Researcher: The target is acylphosphatase from Helicobacter: MIKTLKIKVTGKVQGVGYRKFSKAKADALKITGWSKNLSDGSVEIYAQGDGVHLENFLSLLKTGPIKAQVEDVKFETIADQNFSHFEILE

The starting antibody Fv, numbered sequentially along each chain, is: VH: EVQLVQSGAEVKKPGASVKVSCKASGYTFTIGHMHWVRQAPGQGLEWIGGIYPKSGYTIYRRKFQGRVTMTADTSTSTVYMELSSLRSEDTAVYYCARDTYSAFAYWGQGTLVTVSS VL: DVQVTQSPSSLSASVGDRVTITCRSSQSLNSLLFRLLLSWYLHKPGKAPQLLIYEASKRASGVPDRFSGSGSGTDFTLTISSLQPEDFATYYCMQIYTDTATFGQGTKVEIK

Backbone model:
């Protein structure tokens, strides 16, 4: 089943290649959406794809890239969005 | 307002097929999944399967695999469920339900299908 | 297949009572996503089911705050803090796991 998640990643997650990491993993898992740095120091991610692939994506997000220190990954299910690919938003 | 309007009651003989329709309005039909759920007399709710109207992709509960076919017509915003090789135990009220955030927030009014000799 | 078992199968209660219904799933212990994908429904004869709780603990639009849900993974609870006359019905939980949905067998709440 296709699902769409709104995700918030907290910790030392900006300036460590986190958004680039998230795009690489999303593309490998056929996940569309976007990742964005928020002003509170967190990373916001919208991710749409198969539920099993999203399960794997969440697990990868909890690890993050080598330089990240991930404290928490929170998410909620939301209605489907109209995404064609996964992009990094500024 | 989201509405799911189903076709009327059906009476069928064993071995026949039935096709129930569910016309959707009040939302973008290609967003989310449509599911079918039934309740036989004196029984609980039973999930039959679902369809993703955007792609036509279907998933059926294993029990119904080979007897059920779900289709979607995006031009009329209508989902169909066809159940073949009917038996008396298929007598039930059949509901369509819209999947919203992995829960069934909107339901059709139900369609009684009676299978009797 | 995922199995979902409700307890109790039926109960008798009075208006004003606190009612607790449990739902246990055979799967989802180690899932990050699917451990939260349980919903609760109210069903009365002759009517369509009504969504009460989604994502284990979130109330659906228009659902009174006397209804609350809790749990994750294998054990989930629906609580009605003060039973009202309109709450006498059959209650179902439903779990989504991978690409299938499974209903519990139902809990009938009857007037004492």
């Amino acid at each position: 089943m296709i699902k769409t998640l709104k995700i918030k990643v907290t910790g030392k997650v900006q300036g460590v290649g986190y958004r680039k990491f998230s795009k690489a993993k999303a593309d490998a898992l056929k996940i569309t959406g976007w990742s964005k740095n928020l002003s509170d120091g967190s990373v916001e991610i919208y991710a749409q794809g198969d539920g099993v692939h999203l399960e794997n994506f969440l697990s990868l997000l909890k690890t993050g890239p080598i330089k990240a220190q991930v404290e928490d990954v929170k998410f909620e299910t939301i209605a489907d969005q109209n995404f064609s690919h996964f992009e990094i938003l500024e | 307002e989201v509405q799911l309007v189903q076709s009327g009651a059906e009476v069928k003989k064993p071995g026949a097929s039935v096709k129930v329709s569910c016309k959707a309005s009040g939302y973008t039909f290609t967003i989310g999944h449509m599911h079918w759920v039934r309740q036989a007399p004196g029984q609980g709710l039973e999930w039959i399967g679902g369809i993703y109207p955007k792609s036509g992709y279907t998933i059926y509960r294993r029990k119904f695999q080979g007897r059920v076919t779900m289709t979607a017509d995006t031009s009329t915003s209508t989902v169909y469920m066809e159940l073949s090789s009917l038996r008396s135990e298929d007598t039930a009220v059949y509901y369509c339900a819209r999947d919203t955030y992995s829960a069934f927030a909107y339901w059709g009014q139900g369609t009684l299908v009676t299978v009797s000799s | 297949d995922v199995q979902v078992t409700q307890s109790p199968s039926s109960l008798s209660a009075s208006v004003g009572d606190r009612v607790t219904i449990t739902c246990r799933s055979s799967q989802s212990l180690n899932s990050l996503l699917f451990r939260l994908l349980l919903s609760w429904y109210l069903h009365k004869p002759g009517k369509a089911p009504q969504l009460l709780i989604y994502e284990a603990s979130k109330r659906a639009s228009g659902v009174p705050d006397r209804f609350s849900g809790s749990g994750s993974g294998t054990d989930f609870t629906l609580t009605i803090s003060s039973l009202q006359p309109e709450d006498f019905a059959t209650y179902y939980c439903m779990q989504i796991y991978t690409d299938t949905a499974t209903f519990g067998q139902g809990t009938k709440v009857e007037i004492k």

Modeller: All structures and binding changes here are computed predictions, not laboratory measurements.

Researcher: How is the thermodynamic favourability of binding affected by light N30S+L33F?

Modeller: It is predicted to drop sharply, so the start remains the working design. In CDR-L1, light N30 only grazes target E55, while light L33 rests against target G51 and F75 and hydrogen-bonds to E55 through its backbone. The variant cannot be placed reliably. Phenylalanine may be too bulky there, but this step doesn't separate the mutations.

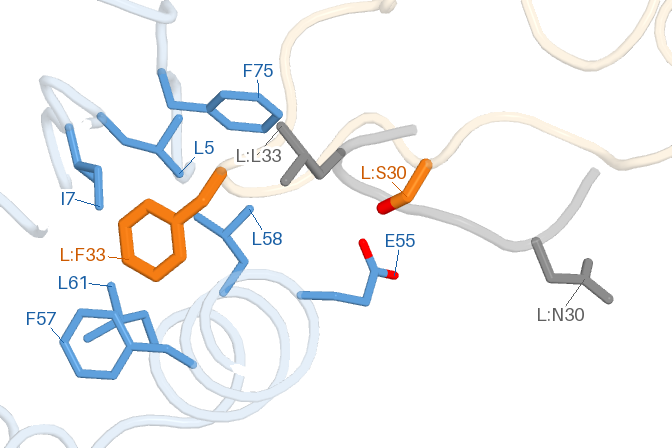
Light N30S+L33F laid onto the earlier pose, with old side chains gray, new ones orange and target residues, including E55, L58 and F75, blue. Each close-up shows one of several predicted models, with close polar atoms joined by dashes; the text follows the consensus of the predictions, so the two can differ.

Researcher: Would light I96V strengthen how the binder grips the target?

Modeller: Yes, predicted binding strengthens, and this becomes the working design. The CDR-L3 isoleucine just brushes target K3, and valine, one carbon smaller, brushes target M1 and K3. Such faint contacts don't explain the gain.

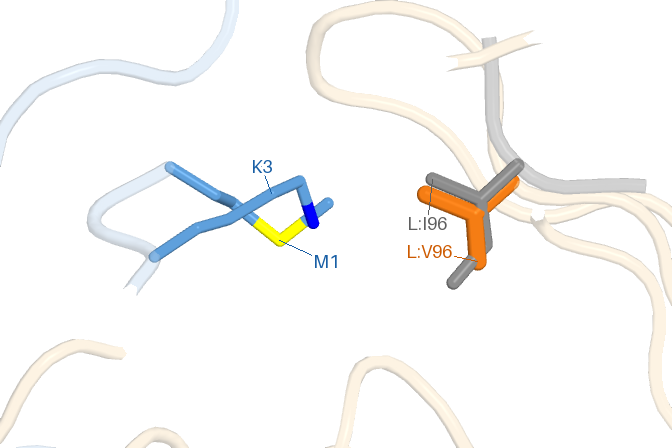
Light I96V beside target M1 and K3.

Researcher: Does light S31Y weaken or strengthen the association with the target?

Modeller: It weakens it greatly in the prediction, so serine stays. In the working design, light S31 of CDR-L1 makes only marginal contact with E55 on the target's helix. Tyrosine leaves the binding pose uncertain, perhaps because its ring needs more room than the site offers.

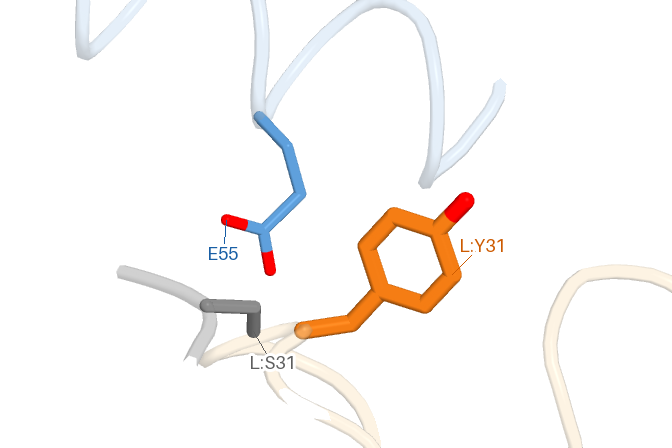
Light S31Y beside target E55.

Researcher: What does heavy S55N do to the favourability of binding?

Modeller: Computed favourability goes up, and the mutation joins the working design. Neither serine nor asparagine at this CDR-H2 position touches the target consistently. Elsewhere, heavy Y101 gains a backbone hydrogen bond to target T77, and light L33 gains packing against target F75. The effect may be indirect, but the contacts don't show how it arises.

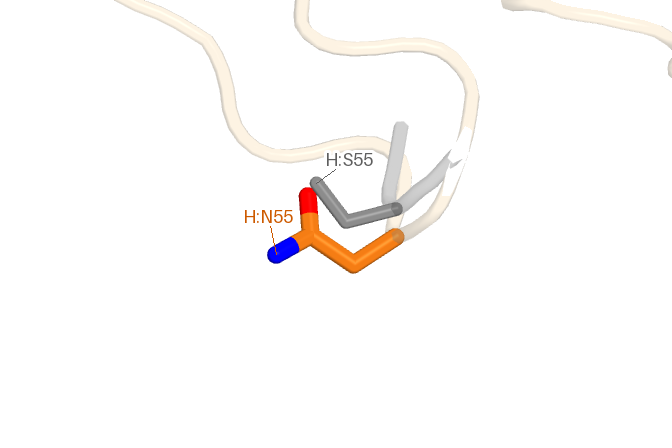
Heavy S55N, with no target residue near enough to draw.

Researcher: Would light F34I tighten the grip?

Modeller: No, the predicted grip is far weaker, and phenylalanine is kept. Light F34 in CDR-L1 lies against target G51 and V52, whereas the isoleucine variant has no dependable pose. Glycine leaves the helix backbone exposed, and a flat ring plausibly covers that surface better than a shorter, branched side chain.

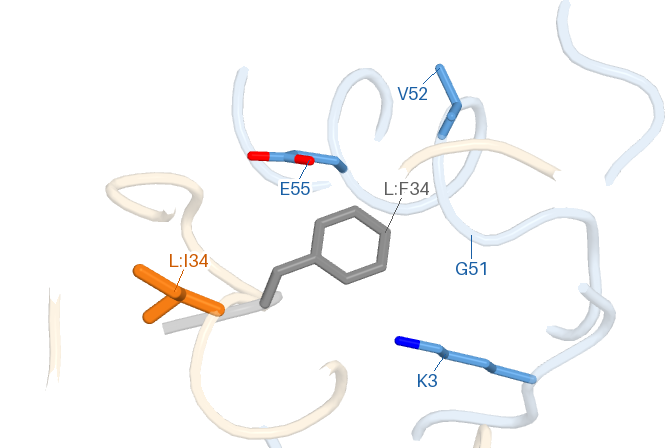
Light F34I with target K3, G51, V52 and E55.

Researcher: Does heavy Y52H+S102T weaken or strengthen the association?

Modeller: It weakens the modelled association severely, so neither mutation is kept. Heavy Y52 in CDR-H2 sits against target I2, and heavy S102 in CDR-H3 hydrogen-bonds to target K3. The variant's placement is too uncertain to give contacts. Histidine offers less hydrophobic surface, and threonine's extra methyl could crowd the hydrogen bond, so either or both might be responsible.

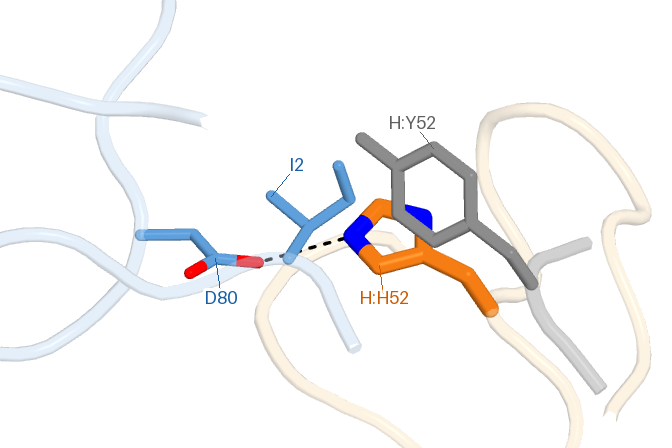
Heavy Y52H with target I2 and D80.

Researcher: How does light L37E affect the favourability of binding?

Modeller: It falls steeply in the prediction, and leucine stays. This CDR-L1 leucine leans on target K3. Glutamate keeps that contact and adds a salt bridge, while light F34 also reaches K3 and heavy K54 bonds to the backbone of target F83. However, heavy Y101 loses its backbone bond to target T77, and light L32 loses target S59 and K62. The charge pair seems to shift the interface at a cost it cannot repay.

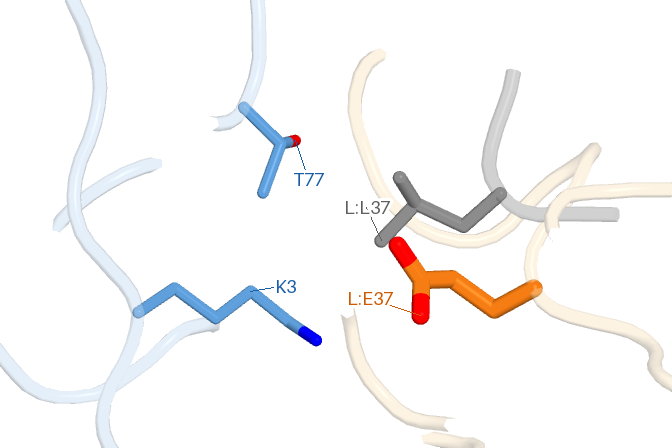
Light L37E with target K3 and T77.

Researcher: Would heavy Y101T+S102V strengthen the binder's hold?

Modeller: No, a much weaker hold is expected, and the working design stands. Heavy Y101 contacts target T77 and I78 and makes a backbone bond to T77, while threonine retains only I78. Valine at heavy 102 trades the hydrogen bond to target K3 for packing against K3 and T77. Light L36 also loses target F75, and the packing of light E55 moves from target E76 to T77. The lost ring and hydrogen bonds probably matter, though neither mutation can be singled out.

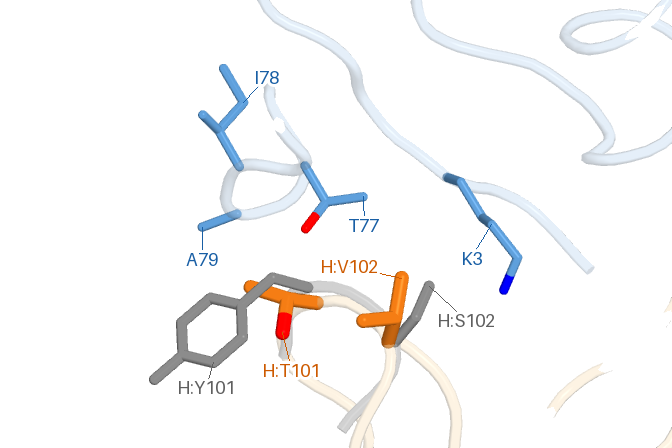
Heavy Y101T+S102V with target K3, T77, I78 and A79.

Researcher: On the current working design, does light S31Y weaken or strengthen the association?

Modeller: It again greatly weakens the predicted association and is dropped. Here light S31 hydrogen-bonds to target E55, and tyrosine once more yields no trustworthy pose. Tyrosine has a hydroxyl too, but presumably holds it too far from the backbone to stand in for serine.

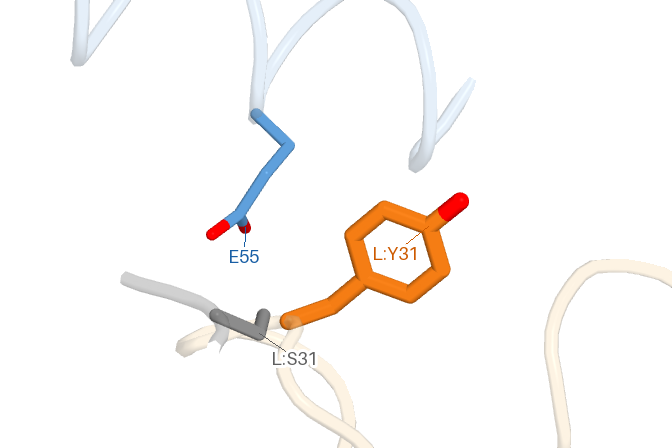
Light S31Y near target E55.

Researcher: How is the favourability of binding affected by heavy I31T?

Modeller: It is predicted to be essentially unaffected, so isoleucine remains. Heavy I31 in CDR-H1 touches target D80 and N82, and threonine keeps only D80. Heavy I59 gains target M1, while light L33 loses packing with target F75 and light E55 with target E76. This polar target loop appears to tolerate either branched side chain.

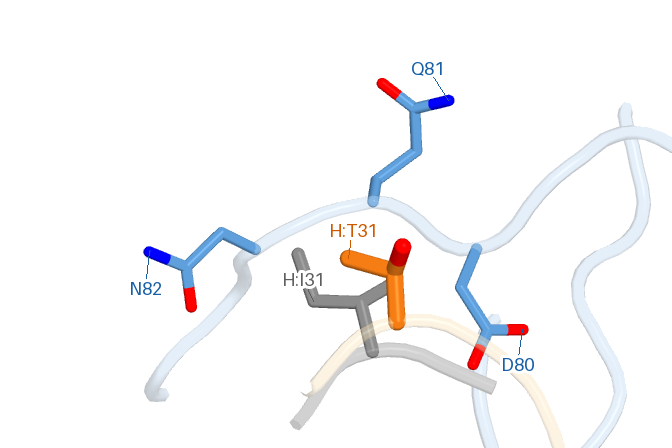
Heavy I31T with target D80, Q81 and N82.

Researcher: Would heavy H33Y+Y101F strengthen the grip?

Modeller: Yes, modelled binding is stronger, and both mutations enter the working design. Tyrosine at heavy 33 in CDR-H1 keeps histidine's packing against target M1 and I2 but gives up its hydrogen bond to the I2 backbone. Heavy F101 keeps the contacts with target T77 and I78. Nearby, heavy I31 reaches target Q81, heavy Y52 bonds to target D80, and heavy K54 bonds to target N82. This step alone can't divide the credit.

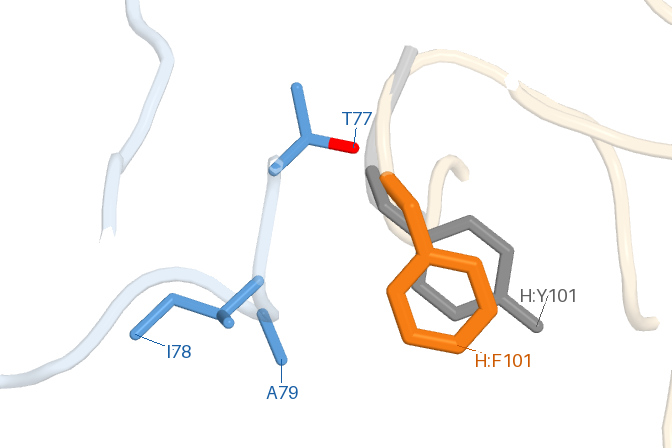
Heavy Y101F with target T77, I78 and A79.

Researcher: Does the reversal heavy F101Y weaken or strengthen the association?

Modeller: It does neither in the prediction, so phenylalanine stays. Both rings lie against target T77 and I78, and the hydrogen bond to T77 comes from the binder's backbone. The hydroxyl looks dispensable, which points to heavy Y33 as the source of the previous gain.

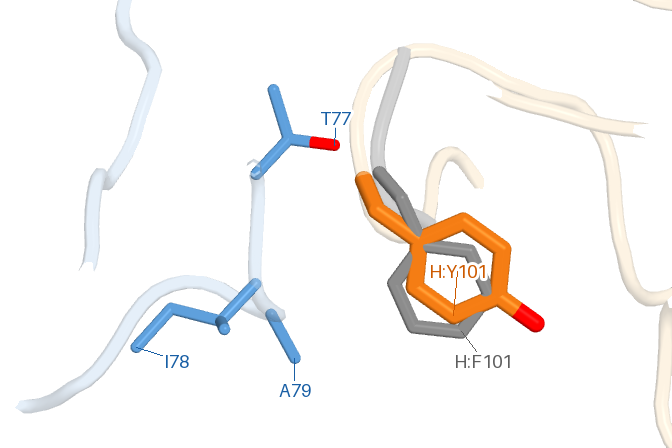
Heavy F101Y with target T77, I78 and A79.

Researcher: What happens to the favourability of binding with heavy Y33H?

Modeller: Predicted favourability goes down, and tyrosine is retained. Histidine regains the bond to the backbone of target I2 but packs only against target M1. The contacts of heavy I31, Y52 and K54 that arrived with tyrosine disappear. This isolates the benefit of heavy Y33, whose larger ring may help seat its neighbours against the target's D80 to N82 loop.

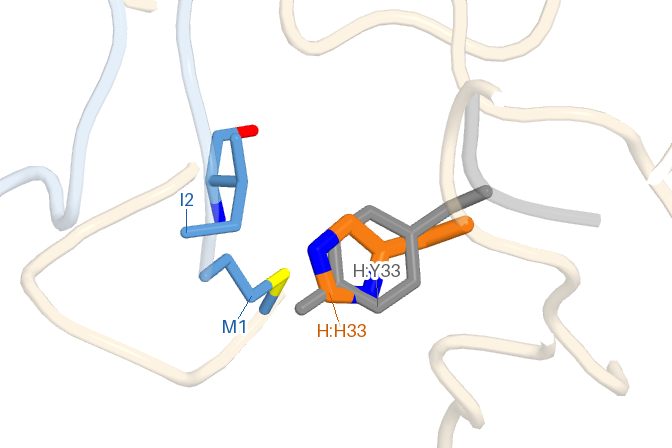
Heavy Y33H with target M1 and I2.

Researcher: Would heavy Y33T give a firmer grip?

Modeller: No, the computed grip is far weaker, so tyrosine stays. Threonine loses the packing against target M1 and I2, only skimming I2 and D80. Hydrogen bonds vanish from heavy Y52 to target D80, heavy K54 to target N82, and light D99 to the backbone of target M1. The order of tyrosine, then histidine, then threonine suggests that this site rewards a broad aromatic surface.

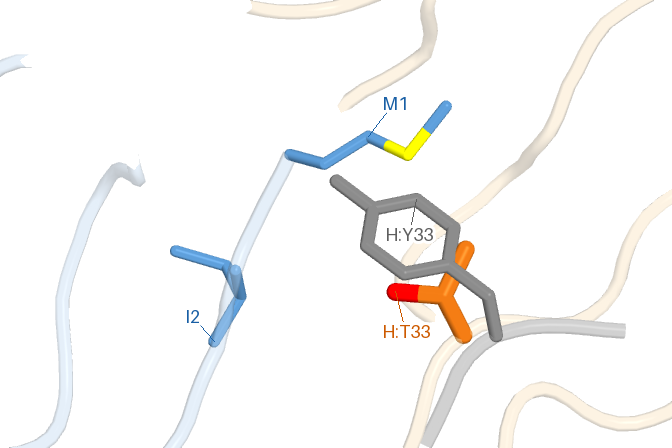
Heavy Y33T with target M1 and I2.

Researcher: Does light S31G weaken or strengthen the association?

Modeller: It is predicted to weaken it drastically, and serine is kept. Glycine removes the hydroxyl that can bond to target E55 and may loosen the loop, and no reliable pose emerges. Since tyrosine also fares badly, the position seems to need a side chain both small and polar.

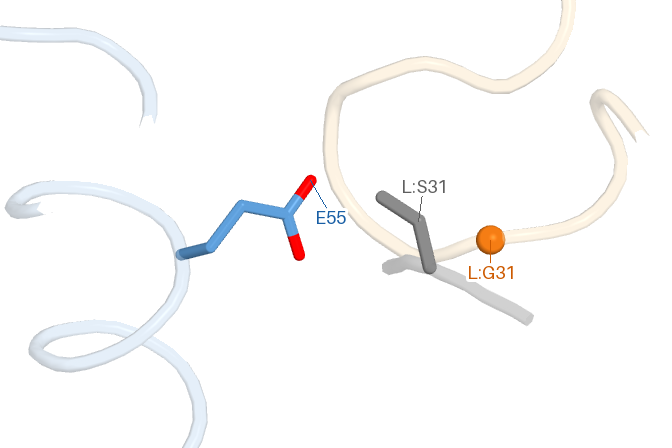
Light S31G beside target E55.

Researcher: Which design comes out best overall?

Modeller: The one carrying light I96V and heavy H33Y+S55N+Y101F. It is predicted to bind far better than the start, with a confidently modelled interface: VH: EVQLVQSGAEVKKPGASVKVSCKASGYTFTIGYMHWVRQAPGQGLEWIGGIYPKNGYTIYRRKFQGRVTMTADTSTSTVYMELSSLRSEDTAVYYCARDTFSAFAYWGQGTLVTVSS VL: DVQVTQSPSSLSASVGDRVTITCRSSQSLNSLLFRLLLSWYLHKPGKAPQLLIYEASKRASGVPDRFSGSGSGTDFTLTISSLQPEDFATYYCMQVYTDTATFGQGTKVEIK

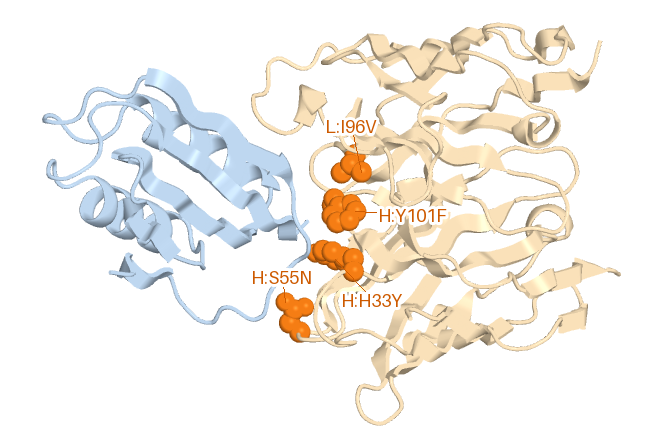
The whole final complex, with the target pale blue, the binder pale orange and side chains that differ from the start as orange spheres.

Researcher: What does this target want from a binder?

Modeller: Along the target's helix, the predictions favour serine at light 31 to bond with target E55, and phenylalanine at light 34 over target G51 and V52. Leucines at light 32, 33, 36 and 37 cover the helix and target F75 and K3, though only light L37 is varied alone.

On the heavy chain, they favour tyrosine at 33 against target M1 and I2, and either phenylalanine or tyrosine at 101 against target T77 and I78. Heavy Y52 and S102 supply hydrogen bonds to target D80 and K3 and seem worth keeping, although that evidence, like the need for a ring at heavy 101, comes from paired mutations. Light V96 and heavy N55 are favoured for unclear reasons, and heavy 31 accepts isoleucine or threonine.

The predictions argue against shrinking the side chains at heavy 33 and light 34, putting glycine or tyrosine at light 31, or placing glutamate at light 37, even though it forms a salt bridge with target K3.